# Interface edits in a minibinder against a TrmB family transcriptional regulator

A phenylalanine projecting from a helix is the most distinctive residue of this site on the target, a TrmB family transcriptional regulator. It lies in a hydrophobic strip bordered by charged residues, which the 92-residue minibinder covers mainly with its first and third helices.

Target sequence: MGALFKSEAKARIYLFLSVRGGALAYEIAKATCLHPSTIREALSEMCRDGQLERKKIANTGVKGAKRAGRSPYNYSAVPIRNIIKRHVEELESQFRAAIKGRKQSKE

Starting binder sequence: SKEEKKLEKKVKRLSKIARKFILKLHDEIEPLKGPKAKKIRERYAEKSIKEFNKIVNEIVSKKDLSKKEIELLKKLFREAVNFVLDLVDEAQ

The predicted pose of the binder on its target:
């Protein structure tokens, strides 16, 4: 289900990459049948959220170099253990924020 | 102040315990397979929540944090547990 990723599109992307092991954005768009703008936004957000990782690929060996203009990325799914580890780090920050809010209300 | 430092230390301790509980929960539920696995994973999760809530009550008191603040810490942990459940469920 896509509730945890907050989008069915992101869930489809994550599952595809988990099975595939890695892919370029156009391969992901093709496999998931999602609009290019949806894919671009989802991949950016998922990388920012620590759900995917990306690695630049040398432009010289990539088809469509004239079309790309920039180095393409290979996207892969971050292992679930690492997603959880990152979420736990955010939880620690949230616990600290709870104390900080108390300090401000004392004034 | 001395009281604020003491509270921050308690909350930091709770954060470390929460991390250990979440990682332990994942280790316990990730290998569970089959048609009953989801229900069993939920049972493990609820046990983890009950244990963490106990530890919150043991480490912090109403002198340290308001009732609302204590419930917020418990809610944040429950949300982290639900996050783990959802990830493992979707990986199945």
């Amino acid at each position: 289900m896509g509730a945890l990723f907050k989008s069915e599109a992101k869930a489809r992307i994550y599952l595809f990459l988990s099975v595939r092991g890695g892919a370029l954005a156009y391969e992901i768009a093709k496999a998931t049948c999602l609009h290019p703008s949806t894919i671009r936004e989802a991949l950016s957000e998922m990388c920012r959220d620590g759900q995917l990782e990306r690695k630049k690929i040398a432009n010289t060996g990539v088809k469509g170099a004239k079309r790309a203009g920039r180095s393409p990325y290979n996207y892969s799914a971050v292992p679930i253990r690492n997603i959880i580890k990152r979420h736990v780090e955010e939880l620690e920050s949230q616990f600290r924020a709870a104390i900080k809010g108390r300090k401000q209300s004392k004034e | 102040s001395k009281e604020e430092k003491k509270l921050e230390k308690k909350v930091k301790r709770l954060s470390k315990i929460a991390r250990k509980f979440i990682l332990k929960l994942h280790d316990e539920i990730e290998p569970l397979k089959g048609p009953k696995a989801k229900k069993i994973r939920e049972r493990y999760a609820e046990k983890s929540i009950k244990e963490f809530n106990k530890i919150v009550n043991e480490i912090v008191s109403k002198k340290d944090l308001s009732k609302k603040e204590i419930e917020l810490l418990k809610k944040l942990f429950r949300e982290a547990v639900n996050f783990v459940l959802d990830l493992v469920d979707e990986a199945q």

All structures and binding outcomes described here are computed, not measured. Each mutant is built on the running best, initially the starting binder, and edits are carried forward only where stated.

## I22L

Binder Ile22, in helix 1, rests against target Val88. The I22L mutant is predicted to associate less readily than the running best. Its placement on the target is uncertain, so contacts cannot explain the result, although the β-branched shape of isoleucine may fit better.

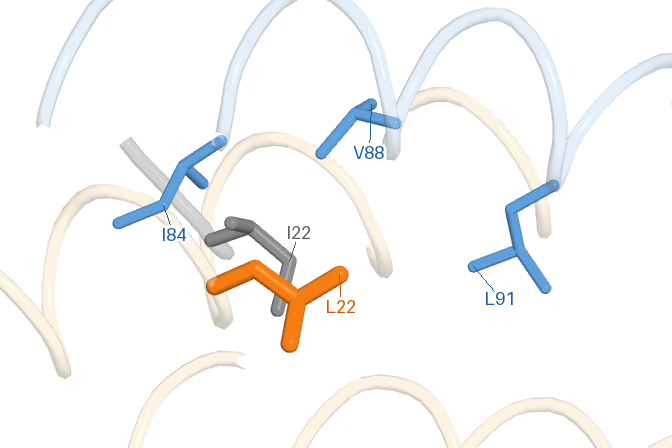
I22L near target Ile84, Val88 and Leu91, with the old side chain gray, the new one orange and target residues blue. Throughout, dashed lines are the polar contacts of just the one model drawn; the discussion ignores those that don't recur across predictions.

## S15L

Binder Ser15, in helix 1, touches target Glu92. Relative to the running best, S15L strengthens the predicted association and is carried forward. Leucine reaches both Glu92 and Arg96 of the target, probably covering their aliphatic stems as the small, polar serine cannot.

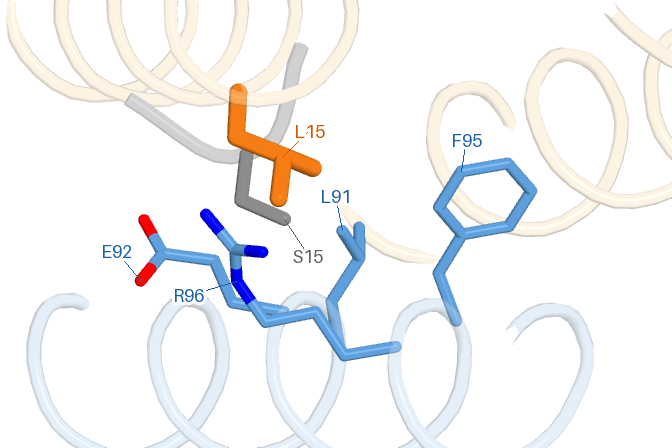
S15L near target Leu91, Glu92, Phe95 and Arg96.

## E69Q

Binder Glu69, in helix 3, contacts target Ile99 and forms a salt bridge with target Arg102. With E69Q, the modelled complex seems more loosely bound. Glutamine instead hydrogen-bonds to the backbone of target Ala98, which apparently does not compensate for the lost charge pair.

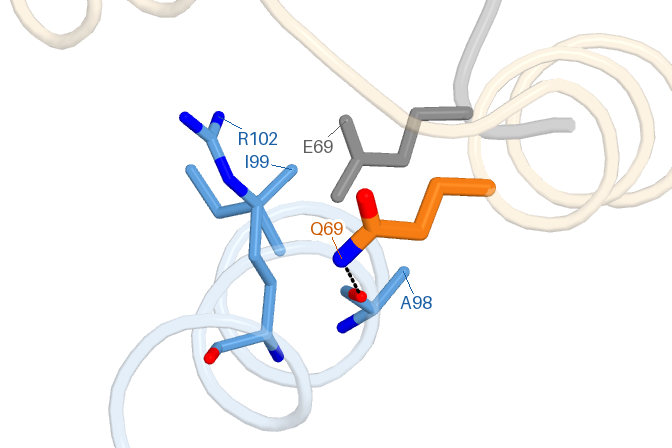
E69Q near target Ala98, Ile99 and Arg102.

## K12E

Binder Lys12, in helix 1, only grazes target Arg96. The K12E mutant is expected to associate about as readily as the running best. Glu12 forms a salt bridge with that arginine while binder Glu8 loses its own, suggesting an exchange of partners with no net gain.

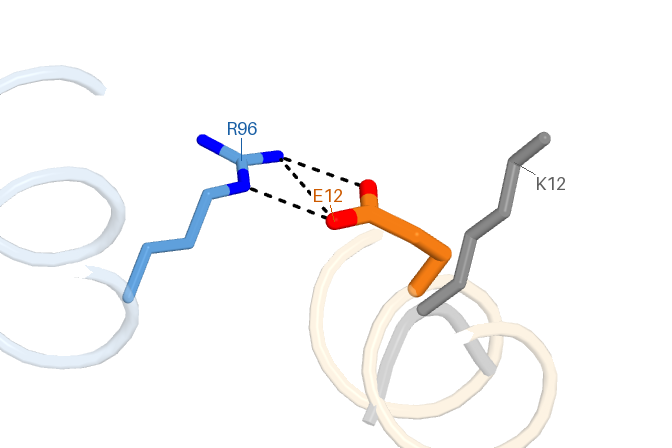
K12E beside target Arg96.

## E51K

Binder Glu51, in helix 2, has no persistent contact with the target. E51K leaves the computed association essentially unaltered. Lysine makes no lasting contact either, so the charge reversal is probably too remote to matter.

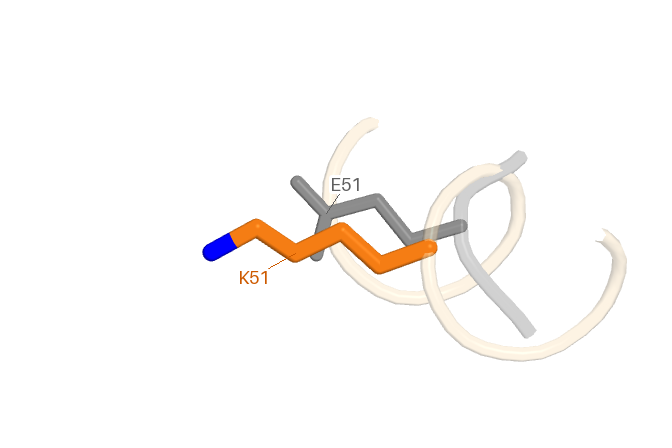
E51K, with no target residue close enough to be drawn.

## A91M

Binder Ala91, at the end of helix 3, also lacks a steady target contact. With A91M, the modelled complex seems more tightly bound, and the edit is retained. Methionine reaches target Phe5, Tyr14 and Leu15. Its long, flexible side chain likely extends the interface onto a hydrophobic patch beyond the reach of alanine.

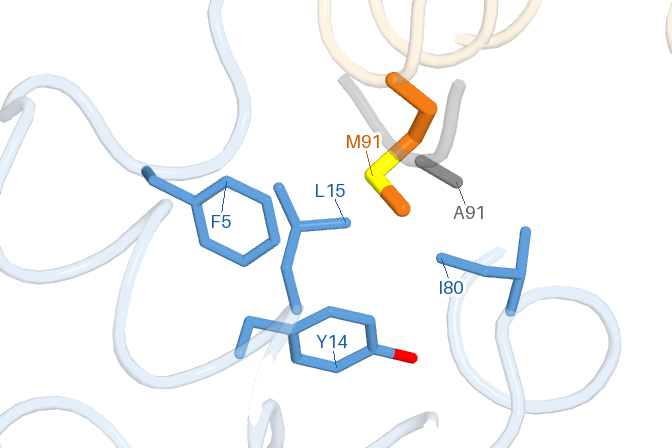
A91M near target Phe5, Tyr14, Leu15 and Ile80.

## K12E on the A91M background

Binder Lys12 still only brushes target Arg96. The K12E mutant is again predicted to associate about as readily as the running best. As before, Glu12 takes over the salt bridge from binder Glu8, so the two acids appear to compete for one arginine.

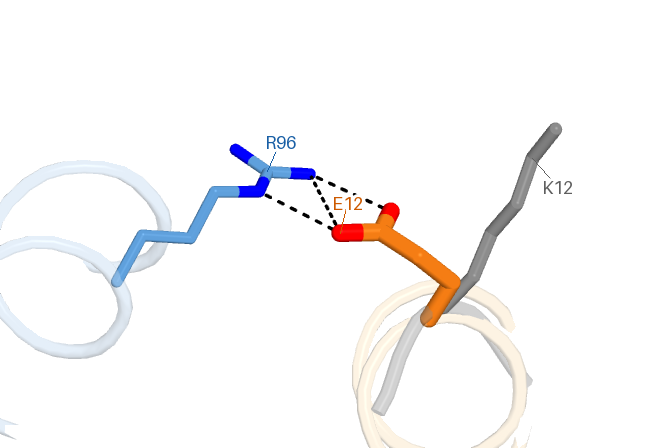
K12E and target Arg96.

## L76I and F83P

These edits alter helix 3, where binder Leu76 contacts target Leu91 and Phe95, and binder Phe83 sits among target Leu4, Ile83, Ile84 and His87. Together, L76I and F83P greatly weaken the predicted association. No reliable bound arrangement emerges. Proline removes the aromatic ring and probably distorts the helix, but its effect cannot be separated from that of L76I.

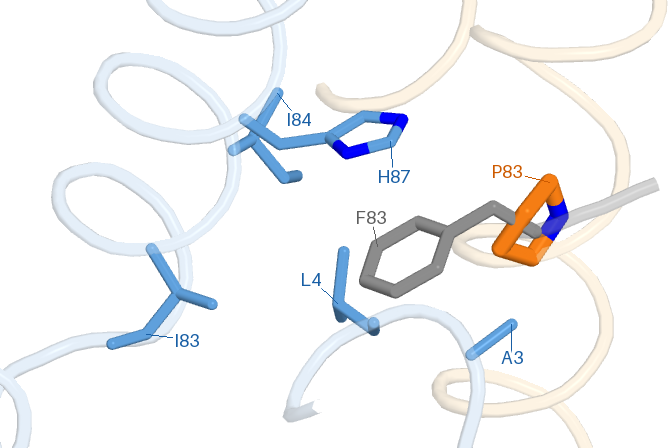
F83P near target Leu4, Ile83, Ile84 and His87.

## H26Y

Binder His26, in helix 1, lies against target Ile80 and Ile84. With H26Y, the modelled complex seems about as tightly bound as before. Tyrosine keeps both contacts and adds target Arg81, suggesting that either ring covers this surface adequately.

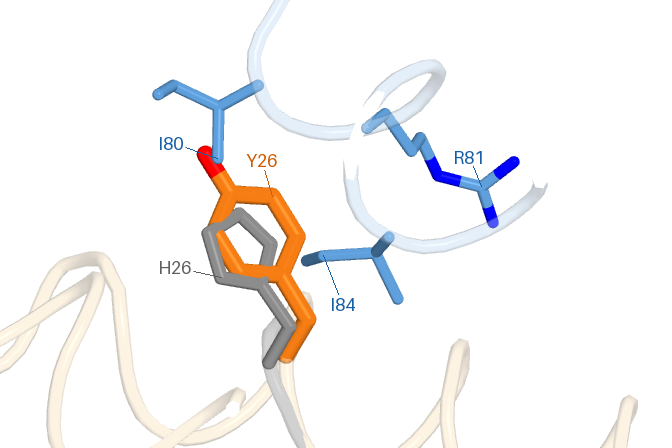
H26Y near target Ile80, Arg81 and Ile84.

## K12E and H26Y

This mutant combines edits at binder Lys12, at the fringe of target Arg96, and binder His26, against target Ile80 and Ile84. It is expected to associate about as readily as the running best. The contact changes of both single mutants recur, and binder Arg19 gains a salt bridge with target Glu89. Additional contacts evidently need not improve the prediction.

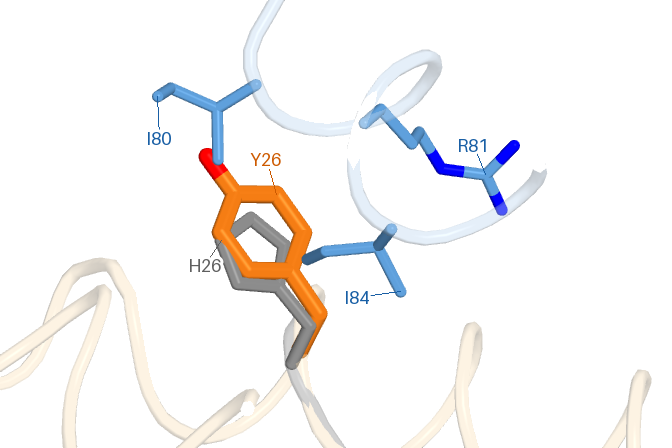
H26Y in the double mutant, with target Ile80, Arg81 and Ile84.

## H26Y and L87A

Binder His26 and Leu87, the latter in helix 3, both contact target Ile80 and Ile84, and Leu87 also meets target Leu4. Relative to the running best, H26Y with L87A strengthens the computed association, and both edits are carried forward.

Tyr26 covers target Ile80, Arg81 and Ile84, whereas Ala87 only skims target Leu4 and Ile80. Because H26Y alone makes little difference, the gain appears to require L87A, which is not tested by itself. Shortening the leucine may relieve crowding where the two binder helices share one surface.

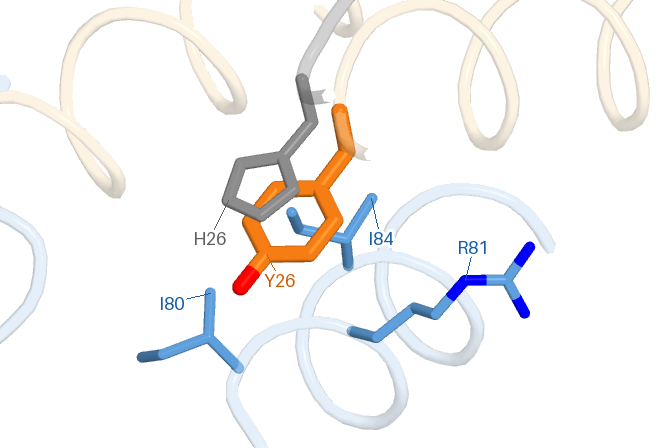
H26Y beside target Ile80, Arg81 and Ile84.

## R19G and L23Y

In helix 1, binder Arg19 contacts target Val88 and forms a salt bridge with target Glu92, while binder Leu23 lies along target Arg81 and Lys85. With R19G and L23Y, the modelled complex seems more loosely bound. Tyrosine meets target Ile84, Lys85 and Val88, but glycine scarcely reaches Val88. The lost salt bridge and the low helix propensity of glycine are plausible causes, although neither edit is isolated.

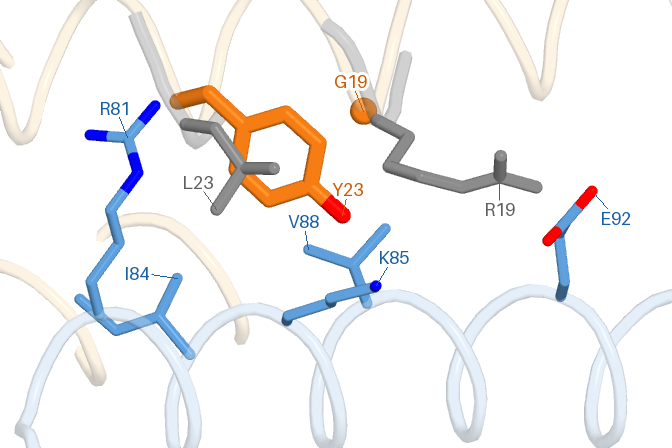
R19G and L23Y near target Arg81, Ile84, Lys85, Val88 and Glu92.

## L73R

Binder Leu73, in helix 3, sits against target Phe95. The L73R mutant is predicted to associate far less readily than the running best. Arginine still touches Phe95 and hydrogen-bonds to its backbone, but binder Leu72 loses that residue and binder Glu69 loses target Ile99. Burying a charge in these hydrophobic surroundings probably costs more than the hydrogen bond returns.

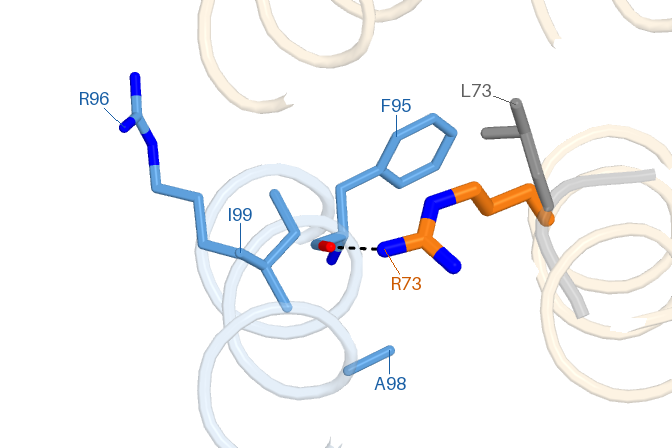
L73R near target Phe95, Arg96, Ala98 and Ile99.

## E90D

Binder Glu90, late in helix 3, hydrogen-bonds to the backbone of target Leu4 and touches target Phe5. E90D does not appreciably alter the predicted association. Aspartate shifts its packing to Leu4 and preserves the hydrogen bond, so either acid appears to suit this target loop.

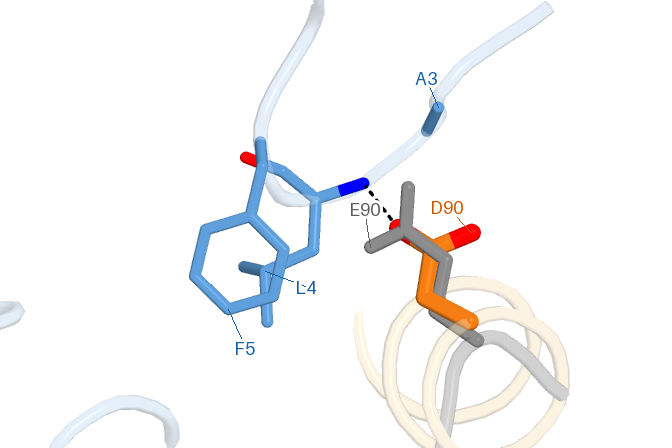
E90D near target Ala3, Leu4 and Phe5.

## E79Y and F83T

In helix 3, binder Glu79 grazes target Leu91, and binder Phe83 contacts target Leu4, Ile83, Ile84 and His87. With E79Y and F83T, the modelled complex seems about as tightly bound. Threonine keeps only Leu4 and His87, while tyrosine settles against Leu91. The added packing may offset the loss, but no single mutant tests this.

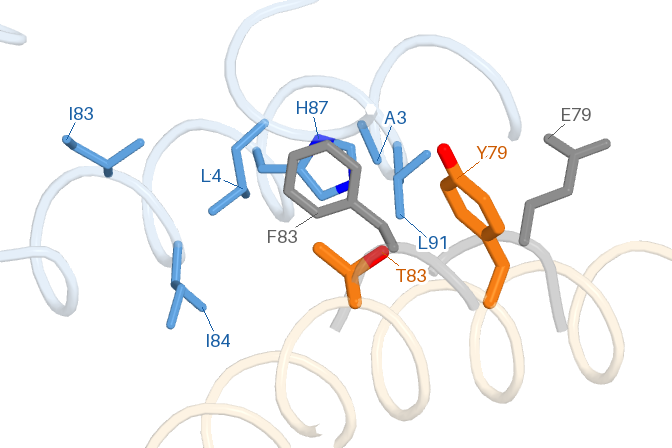
E79Y and F83T near target Leu4, Ile83, Ile84, His87 and Leu91.

## L23I

Binder Leu23 contacts target Arg81 and Lys85. The L23I mutant is expected to associate about as readily as the running best. Isoleucine retains only Lys85, suggesting that the contact with Arg81 from this position contributes little.

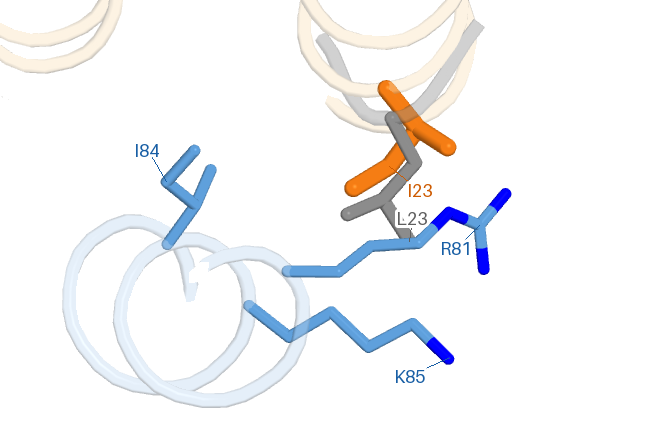
L23I near target Arg81, Ile84 and Lys85.

## L72Y

Binder Leu72, in helix 3, touches target Phe95. L72Y leaves the computed association largely unchanged. Tyrosine keeps that contact and adds target Ala98, so this position seems to have room for a ring without benefiting from one.

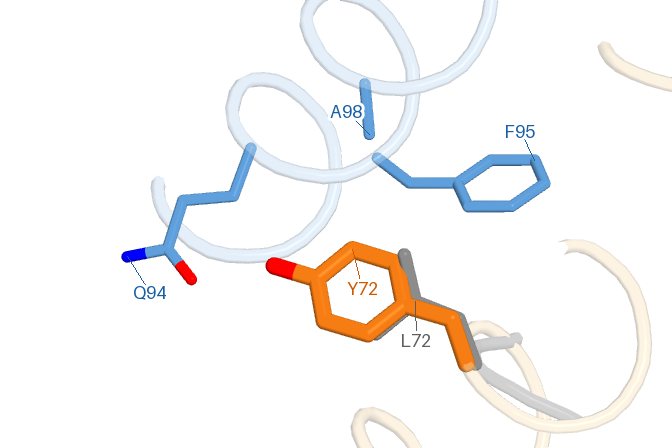
L72Y near target Gln94, Phe95 and Ala98.

## L73Y and L76A

Binder Leu73 and Leu76 both rest on target Phe95. With L73Y and L76A, the modelled complex seems far more loosely bound. Both new residues still touch Phe95, tyrosine hydrogen-bonds to its backbone and alanine also meets target Gln94, but binder Leu72 loses its contact. Enlarging one leucine and truncating the other likely spoils the fit around the ring, though the share of each edit is unknown.

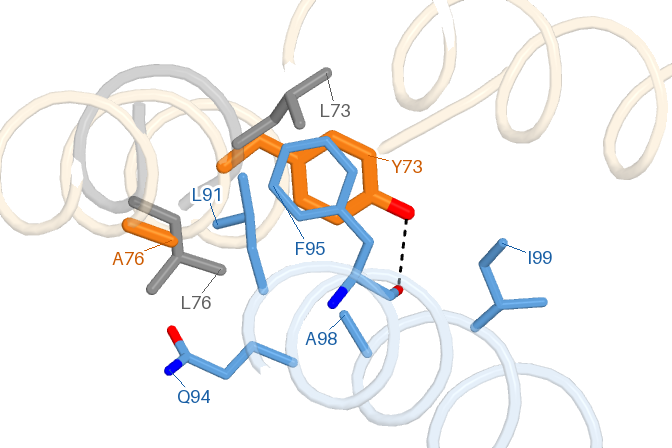
L73Y and L76A near target Leu91, Gln94, Phe95, Ala98 and Ile99.

## Y26I and E90V

Binder Tyr26 covers target Ile80, Arg81 and Ile84, while binder Glu90 engages target Phe5 and the Leu4 backbone. The mutant carrying Y26I and E90V is predicted to associate less readily than the running best. Isoleucine no longer reaches Ile80, and valine keeps Phe5 but cannot form the side-chain hydrogen bond. Either loss, or both, could be responsible.

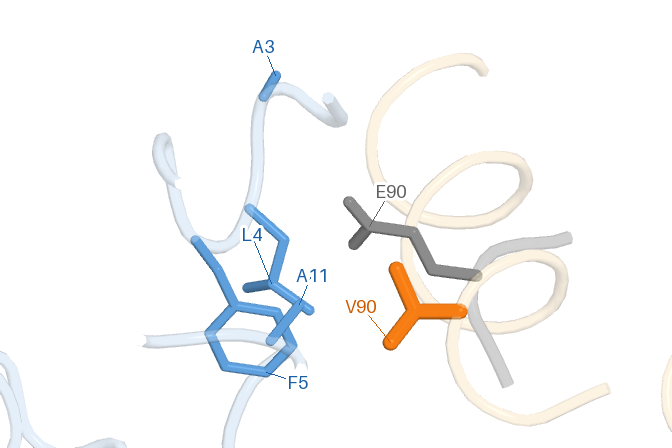
E90V near target Ala3, Leu4, Phe5 and Ala11.

## S15L, H26Y, L87A and A91M combined

The best design overall carries these four edits. It is predicted to bind far better than the starting binder, with a confidently modelled interface.

Final binder sequence: SKEEKKLEKKVKRLLKIARKFILKLYDEIEPLKGPKAKKIRERYAEKSIKEFNKIVNEIVSKKDLSKKEIELLKKLFREAVNFVLDAVDEMQ

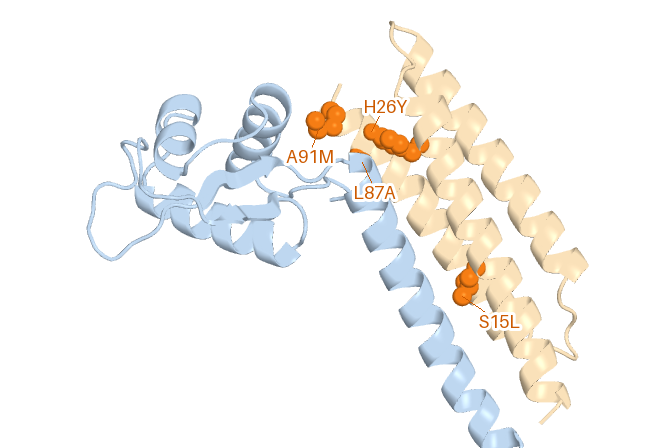
The final complex, with the target pale blue, the binder pale orange and side chains that differ from the start as orange spheres.

Around target Phe95, the predictions favor a nonpolar cradle of binder Val11, Leu72, Leu73 and Leu76, with tyrosine tolerated at position 72. Along helix 1 they favor Leu15 against target Glu92 and Arg96, isoleucine at position 22 against target Val88, and Tyr26 over target Ile80 and Ile84, paired with a small residue at binder position 87. A long hydrophobic side chain at binder position 91 extends the interface to target Tyr14 and Leu15.

At the polar margins, the predictions favor an acid at binder position 69 for target Arg102. Less certainly, they favor binder Arg19 for target Glu92 and either acid at binder position 90 for the backbone of target Leu4. They argue against arginine at binder position 73, against reshaping the Leu73 and Leu76 pair and, on the evidence of double mutants, against proline or glycine within the contact helices. A new salt bridge that merely displaces an existing one offers no predicted gain.